Mutating an antibody Fv against a fungal TUDOR domain protein

The target is the hypervirulence associated protein TUDOR domain-containing protein from Dikarya.

Target sequence: MSSPKYMEGQKVEYHPIGGEHSSRTSTSTGKIIRVITEPDAAGSARVTVNASPHDPRYEIENDNTGKRSAVKEDNIERAIE

Starting Fv, with each chain numbered sequentially: VH: QVQLQQSRAELARPGASVKMSCKASGYTFMVYAIQWVKQRPGQALEWIGYIYPYNGAAKNNQKFKDKATLTADKSSSTAYMQLSSLTSDDSAVYYCARGLYRPQYWGQGTTLTVSS VL: DIVLTQSPAILSVTPGDSVSLSCRASQSVSRSLHWYQQRSHESPRLLITYASELESGIPSRFSGNGSGTDFTLNINSVETEDFGMYFCQQIHELPLTFGGGTKLEIK

This is the structural model for those sequences.
């Protein structure tokens, strides 16, 4: 069984909005504050994400805004710690 | 039901070492950090550090760098903390908690008494 | 290290009273501040996260506000099960630090 690629505390470069939808302004940096592997509410807006161990979500606190959002693993470009 | 079951109370002499445990159940152990916290009677809680069971990476508060060693055993879903060179200042209740930045689930605490 | 100072140290009230507990940080922690309840002989219980977000299962009489350095936990119409210790924690930077606590006791 594969495990999530990223963990709490990692600094990452990621696409908070529009990553899969081709935003040219889309990368941000932030800190992973939670790895979500079951359906749960996430982010500052408390949106339910349908996470599972094989399709996790990452709640990330944006370095510039302080807002939290949950993204899929594919929206994370790389760890930058 | 997420549970963290901590080991029994310990009585130790100065200079000894103890190793206490935190057994996790009800979730995927290796996905979440396990953090450790010290609470002396009548004093503030102190953060000791955390470990990621996934890869064994650990980070300690500088105050506990030479005092506490954090480990985890994925096969038994158990995190461990070893306290070395014990003194009376180490007498406290020690808690484990799941996660670093939003610890919803806490163990029941392990009381350590160090007396000569 | 970020120091969190809680006041008052002891708050004596009658059930039904509404109260506010203060937590002040030595430097800005943005909204990265949690509130806990700890009853006698129990583990800490997470009440409020990120200054104002009520945790699941926590009664709505609890609320939190603040940002930066000044934070408040409010309990509207204290109930008998609310007596105990309350403390704040900053999660803005390592090492994580806790306030010294406020004891809420029956008058």
């Amino acid at each position: 069984m594969s495990s999530p690629k990223y963990m709490e505390g990692q600094k990452v470069e990621y696409h908070p909005i529009g990553g899969e939808h081709s935003s040219r302004t889309s990368t941000s940096t932030g800190k992973i504050i939670r790895v979500i592997t079951e359906p749960d509410a996430a982010g500052s807006a408390r949106v339910t994400v349908n996470a599972s161990p094989h399709d996790p979500r990452y709640e990330i606190e944006n370095d510039n805004t302080g807002k939290r959002s949950a993204v899929k693993e594919d929206n994370i470009e790389r760890a930058i710690e | 039901q997420v549970q963290l079951q901590q080991s029994r109370a310990e009585l130790a002499r100065p200079g000894a070492s103890v190793k206490m445990s935190c057994k996790a159940s009800g979730y995927t152990f290796m996905v979440y950090a396990i953090q450790w916290v010290k609470q002396r009677p009548g004093q503030a809680l102190e953060w000791i550090g955390y470990i990621y069971p996934y890869n064994g990476a650990a980070k300690n508060n500088q105050k506990f760098k030479d005092k506490a060693t954090l480990t985890a055993d994925k096969s038994s879903s158990t995190a461990y903390m070893q306290l070395s060179s014990l003194t009376s200042d180490d007498s406290a209740v020690y808690y484990c908690a799941r996660g670093l930045y939003r610890p919803q689930y806490w163990g029941q605490g392990t009381t350590l008494t160090v007396s000569s | 290290d970020i120091v969190l100072t809680q006041s008052p140290a002891i708050l004596s009230v009658t059930p039904g009273d509404s109260v506010s507990l203060s937590c002040r940080a030595s430097q800005s922690v943005s909204r990265s501040l949690h509130w806990y309840q700890q009853r006698s002989h129990e583990s800490p219980r997470l009440l409020i996260t990120y200054a104002s977000e009520l945790e699941s299962g926590i009664p709505s009489r609890f609320s939190g506000n603040g940002s930066g350095t000044d934070f408040t936990l409010n309990i509207n119409s204290v109930e008998t099960e609310d007596f105990g210790m309350y403390f704040c924690q900053q999660i803005h930077e390592l090492p994580l630090t806790f306030g010294g606590g406020t004891k809420l006791e029956i008058k």

All structures here are computer models, and every binding outcome is predicted from them rather than measured.

1. Q: What happens when heavy V31L/R102F is combined with light Y50R?

A: Predicted binding is reduced, so the starting design remains the template. In it, heavy Val31 rests against target Pro4, Val35 and Thr37, heavy Arg102 lies near the like charges of target Arg34 and Arg46, and light Tyr50 touches target Ile33 and Arg68. The mutant cannot be placed reliably. An arginine facing target Arg68 may be repelled, but none of these mutations is tested alone.

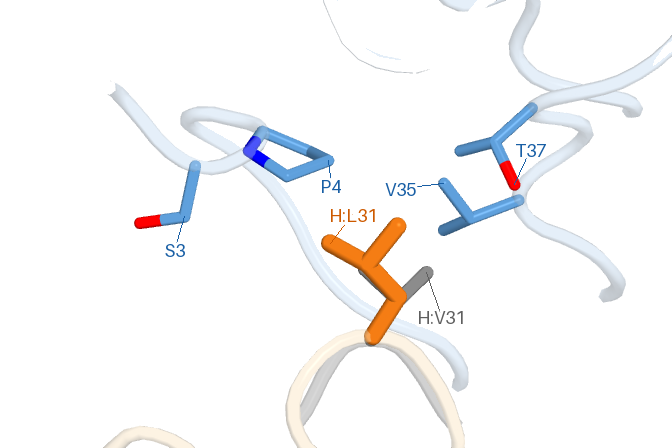
Heavy V31L overlaid on the template's pose near target Pro4, Val35 and Thr37, with the old side chain gray, the new one orange and target residues blue. Dashes in these pictures mark polar contacts in a single prediction; the discussion ignores those that don't recur across predictions.

2. Q: How does heavy Y52N fare together with light Y50E?

A: This mutant scores below the template and is dropped. Heavy Tyr52 had lain against target Met7 and Glu8 and hydrogen-bonded to the backbone of Glu8 and Gly9. With both tyrosines replaced, the model finds no dependable pose. Glutamate at light 50 might seem to suit target Arg68, but any attraction apparently fails to make up for the lost aromatic surfaces.

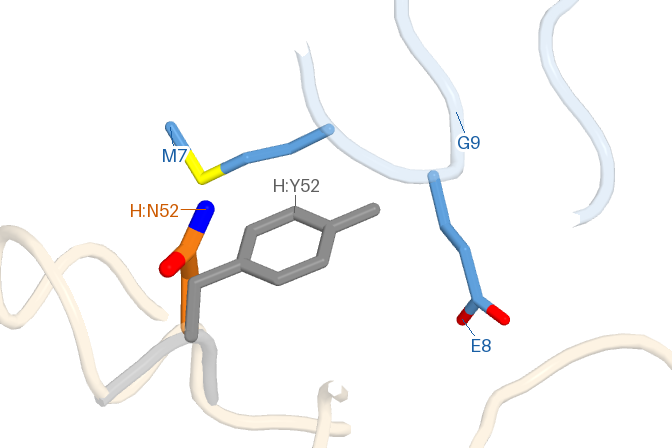
Heavy Y52N superimposed on the template's pose beside target Met7, Glu8 and Gly9.

3. Q: Does heavy M30Q make a difference?

A: Predicted binding is essentially unchanged, and the template keeps methionine. Heavy Met30 only grazes target Ser3, and the more polar glutamine makes no lasting contact, so there seems to be little to lose here.

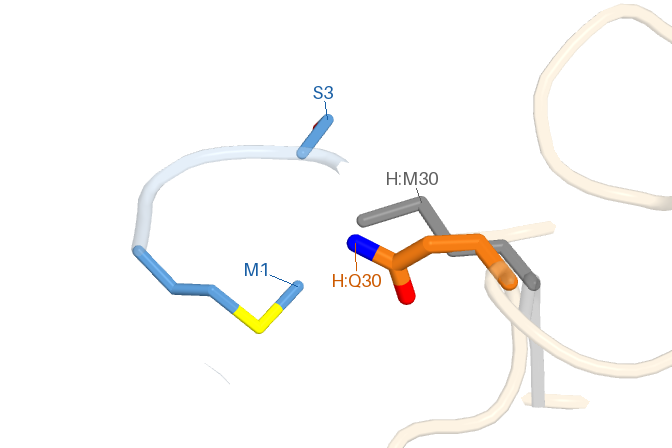
Heavy M30Q with target Met1 and Ser3.

4. Q: What is the effect of heavy Y52S?

A: Computed binding goes up, and this mutant becomes the template. Serine gives up the tyrosine's contacts with target Met7, Glu8 and Gly9, but the heavy CDR-H1 loop now engages target Glu8. Heavy Val31 forms a backbone-to-backbone hydrogen bond with it, Tyr32 leans against it, and the Ala33 backbone hydrogen-bonds to it. The smaller side chain may let the loop settle closer, which would put the benefit away from the mutated residue itself.

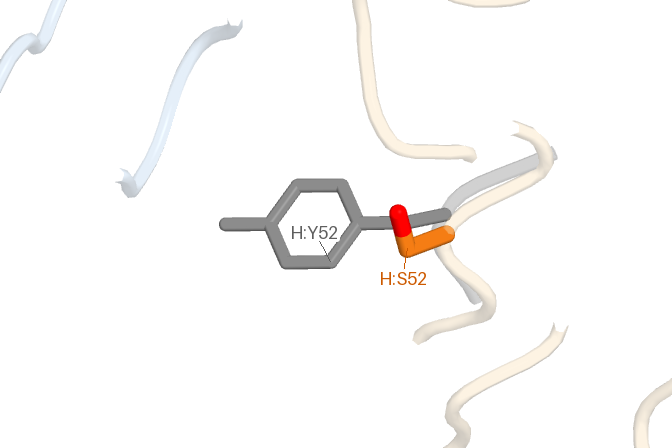
Heavy Y52S, with the previous binder laid onto the new pose and no target residue near enough to draw.

5. Q: What comes of light E53D?

A: The mutation is computed to be unfavorable and is not kept. Light Glu53 lies against target Arg46 and forms salt bridges with both Arg46 and Arg68, whereas the aspartate mutant has no trustworthy pose. Aspartate keeps the charge but is one methylene shorter, and in this template that reach may matter.

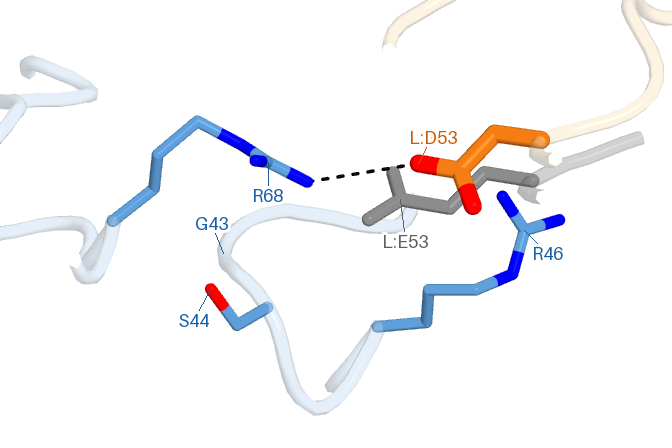
Light E53D among target Gly43, Ser44, Arg46 and Arg68.

6. Q: How does heavy Y101F compare with the template?

A: It is predicted to be neutral, and tyrosine stays. Phenylalanine covers target Glu8, Lys31 and Ile33 just as tyrosine does, and the backbone hydrogen bond to Glu8 survives. This suggests that the ring does the work and the hydroxyl adds little in this template.

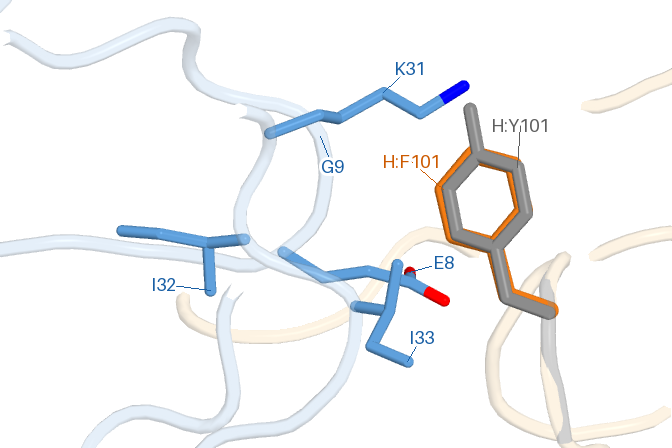
Heavy Y101F beside target Glu8, Lys31 and Ile33.

7. Q: What does heavy Y54W do?

A: Predicted binding is improved, and Trp54 joins the template. Both the old and the new ring sit against target Met7, so the gain does not come from a new partner. The broader indole probably covers the flexible, nonpolar methionine side chain more fully.

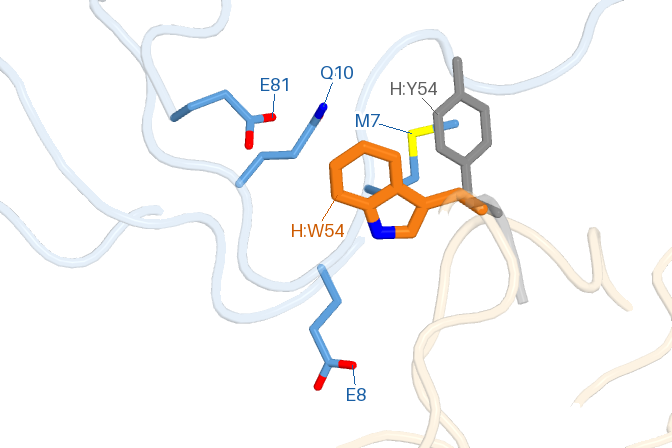
Heavy Y54W with target Met7, Glu8, Gln10 and Glu81.

8. Q: What follows from heavy Y32V/A33G with light Y50G?

A: Computed binding goes down sharply, and the mutant, which has no reliable pose, is discarded. Heavy Tyr32 had touched target Glu8, Arg34 and Val35 and hydrogen-bonded to the Val35 backbone. The heavy Ala33 backbone had bonded to target Glu8, and light Tyr50 had met target Arg68. Removing two rings and adding flexible glycines plausibly costs both surface and loop shape, though the shares cannot be separated.

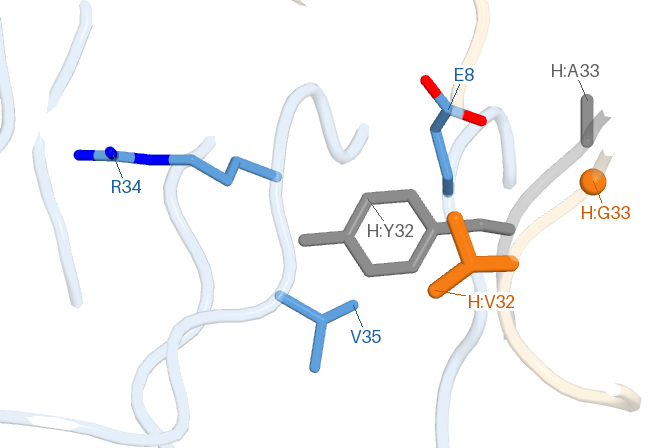
Heavy Y32V/A33G overlaid on the template's pose near target Glu8, Arg34 and Val35.

9. Q: How does the charge reversal light R31D turn out?

A: The mutant scores about level with the template, which retains arginine. Light Arg31 has no persistent contact with the target, while aspartate forms a salt bridge with target Arg68. The charges match, but an exposed ion pair may earn little more than it costs to displace water from both partners.

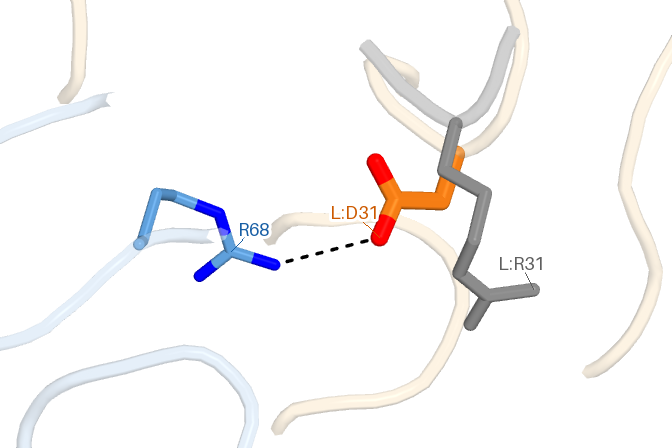
Light R31D and target Arg68.

10. Q: What is the result of heavy A33G/Y101T?

A: The pair is predicted to be deleterious, so neither mutation is adopted. Heavy Gly33 preserves the backbone hydrogen bond to target Glu8. Heavy Thr101, however, merely brushes target Glu8 and Ile33, losing the backbone bond to Glu8 and the contact with Lys31. Heavy Tyr50 newly touches and hydrogen-bonds to target Glu8, without making up the difference. Since phenylalanine is tolerated at heavy 101, the missing ring is the likelier cause, although the glycine may contribute.

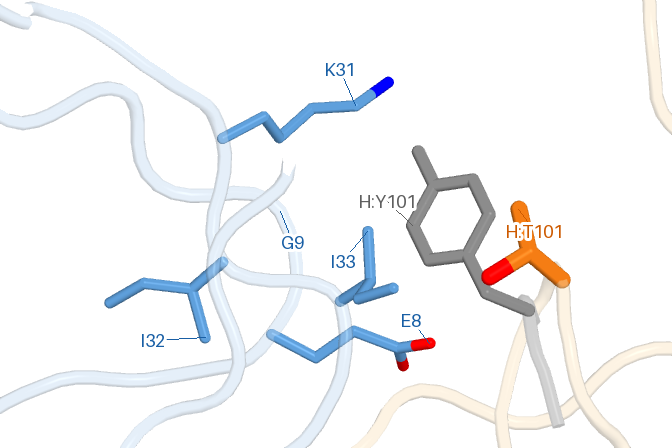
Heavy Y101T beside target Glu8, Lys31 and Ile33.

11. Q: And heavy L100F?

A: It scores below the template, and leucine stays. Either residue hydrogen-bonds to target Glu8 through its backbone, so the larger ring adds no contact of its own. Elsewhere, heavy Arg102 gains a salt bridge with target Glu59, and the light Leu54 backbone gains a hydrogen bond to target Arg46. These contacts do not explain the decline.

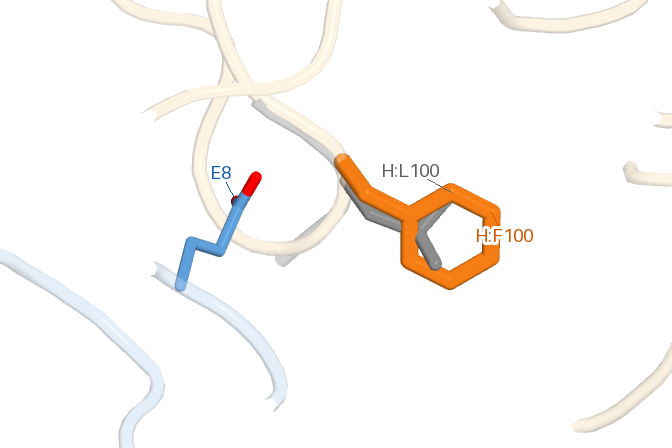
Heavy L100F next to target Glu8.

12. Q: What happens with heavy S52Y/R102S plus light R31D?

A: The combination is computed to be favorable, and all three mutations enter the template. Heavy Tyr52 returns and lies against target Glu8 and Gly9, where serine had no lasting contact. Heavy Arg102 had pressed against the like-charged target Arg34, while Ser102 stays clear of the target. Light Asp31 again pairs with target Arg68.

Relief of repulsion is a plausible reason, since light R31D alone is neutral and tyrosine at heavy 52 earlier lost to serine. Still, R102S is never isolated, and the tyrosine may fit differently now that Trp54 is nearby.

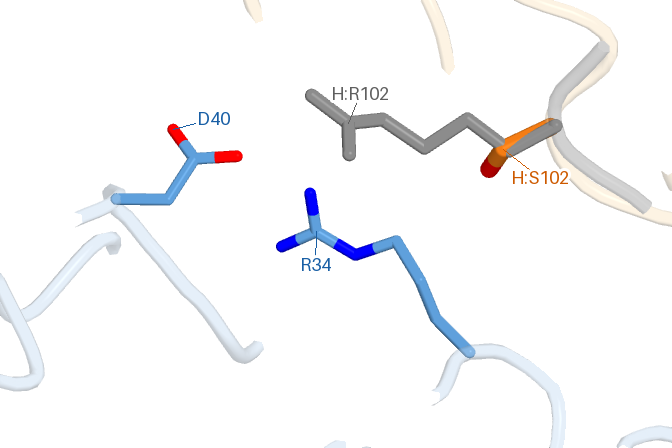
Heavy R102S with target Arg34 and Asp40.

13. Q: Where does heavy Y52D with light E53L lead?

A: Predicted binding is greatly reduced, and the template stands. No convincing pose emerges for the mutant. Aspartate at heavy 52 would put a negative charge where the ring had met target Glu8 and Gly9, while leucine at light 53 cannot form the salt bridges with target Arg46 and Arg68. Both changes run against the local charges, and either or both could be responsible.

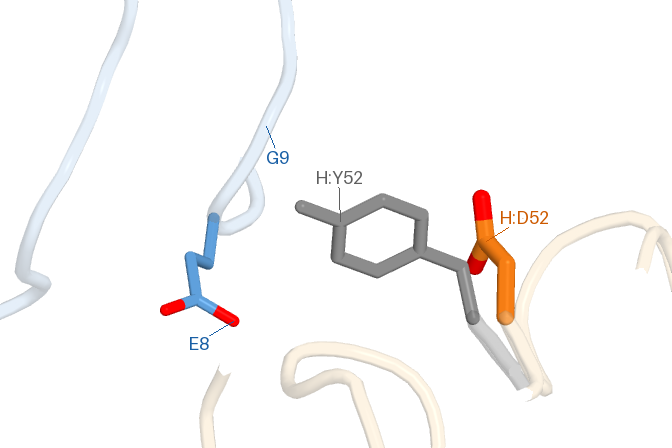
Heavy Y52D superimposed on the template's pose beside target Glu8 and Gly9.

14. Q: How does heavy V31G perform alongside light Y50W?

A: The mutant scores far below the template and is set aside, its position on the target uncertain. Heavy Val31 had nestled among target Pro4, Met7 and Val35 while bonding backbone to backbone with Glu8. Glycine removes that nonpolar side chain and may loosen the loop. Tryptophan could also be too bulky where light Tyr50 meets target Arg68, so the loss cannot be assigned to one site.

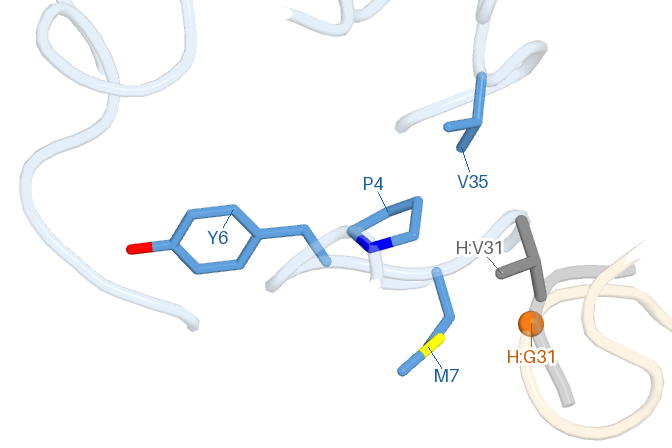
Heavy V31G overlaid on the template's pose near target Pro4, Met7 and Val35.

15. Q: What do heavy M30A and light I91N do together?

A: Computed binding falls steeply, and neither is kept. Heavy Met30 only skims target Met7, light Ile91 has no regular target contact, and neither replacement engages the target. The losses appear elsewhere: heavy Tyr52 leaves target Gly9, and heavy Tyr101 loses its hydrogen bonds to target Glu8 and Lys31. One inference is that light Ile91 supports the neighboring heavy CDR-H3 loop, though M30A may also play a part.

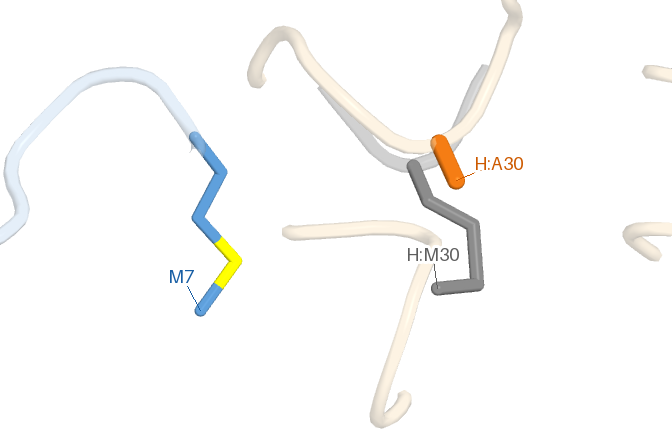
Heavy M30A and target Met7.

16. Q: What is the outcome of light E53D/L94A?

A: This mutant scores above the template and replaces it. Light Asp53 keeps the contact and salt bridge with target Arg46 but lets go of Arg68. Neither leucine nor alanine at light 94 holds any contact with the target, while heavy Thr28 newly meets target Pro4.

E53D alone was unfavorable in an earlier template. Light Asp31 now pairs with target Arg68, which may make the longer glutamate unnecessary. L94A could also act indirectly, and the contacts do not settle which mutation brings the gain.

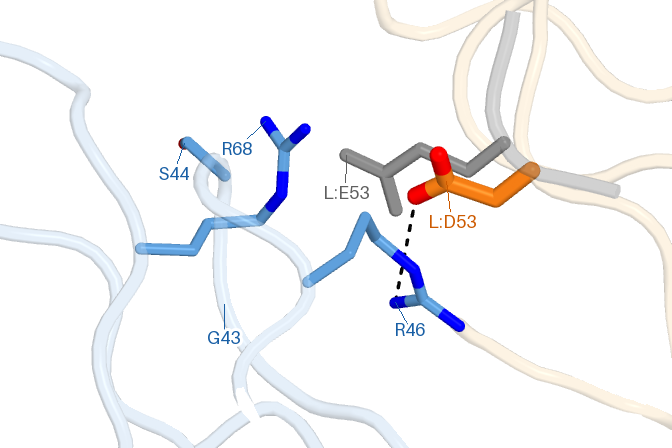
Light E53D with target Gly43, Ser44, Arg46 and Arg68.

The best design overall is this last mutant, which carries heavy Y54W/R102S and light R31D/E53D/L94A. It scores far above the starting design, and its interface is modeled with confidence.

Final sequence: VH: QVQLQQSRAELARPGASVKMSCKASGYTFMVYAIQWVKQRPGQALEWIGYIYPWNGAAKNNQKFKDKATLTADKSSSTAYMQLSSLTSDDSAVYYCARGLYSPQYWGQGTTLTVSS VL: DIVLTQSPAILSVTPGDSVSLSCRASQSVSDSLHWYQQRSHESPRLLITYASDLESGIPSRFSGNGSGTDFTLNINSVETEDFGMYFCQQIHEAPLTFGGGTKLEIK

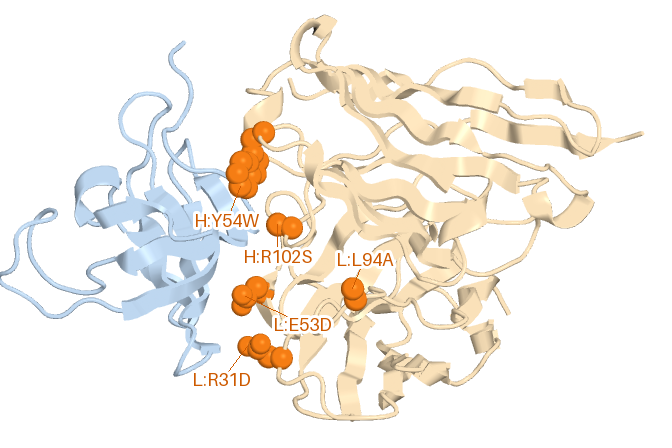
The final complex, with the target pale blue, the binder pale orange and side chains that differ from the start as orange spheres.

Q: What does this target want from a binder?

A: The predictions favor an interface centered on target Glu8, held by backbone hydrogen bonds from heavy Val31, Ala33, Leu100 and Tyr101. Nonpolar and aromatic side chains surround it: heavy Val31 against target Pro4, Met7 and Val35, heavy Tyr32 against Glu8, and heavy Trp54 against Met7 and Gln10. Heavy 101 appears to need a ring, tyrosine or phenylalanine, over target Lys31 and Ile33. Heavy 52 works as serine or tyrosine depending on its surroundings.

At the target's basic patch, the models favor acidic residues at light 31 and 53, facing Arg68 and Arg46, and a small uncharged residue at heavy 102 near Arg34, although these choices succeed only in combination. Light Tyr50, against target Ile33 and Arg68, seems worth keeping, since every mutant replacing it scores lower, albeit always alongside other mutations.

The predictions argue against phenylalanine at heavy 100 and, less directly, against like charges near target Glu8 or the arginines, glycines in CDR-H1, and a polar residue at light 91. They also suggest that a new salt bridge does not guarantee a gain, and that a mutation rejected in one template can be part of an improvement in another.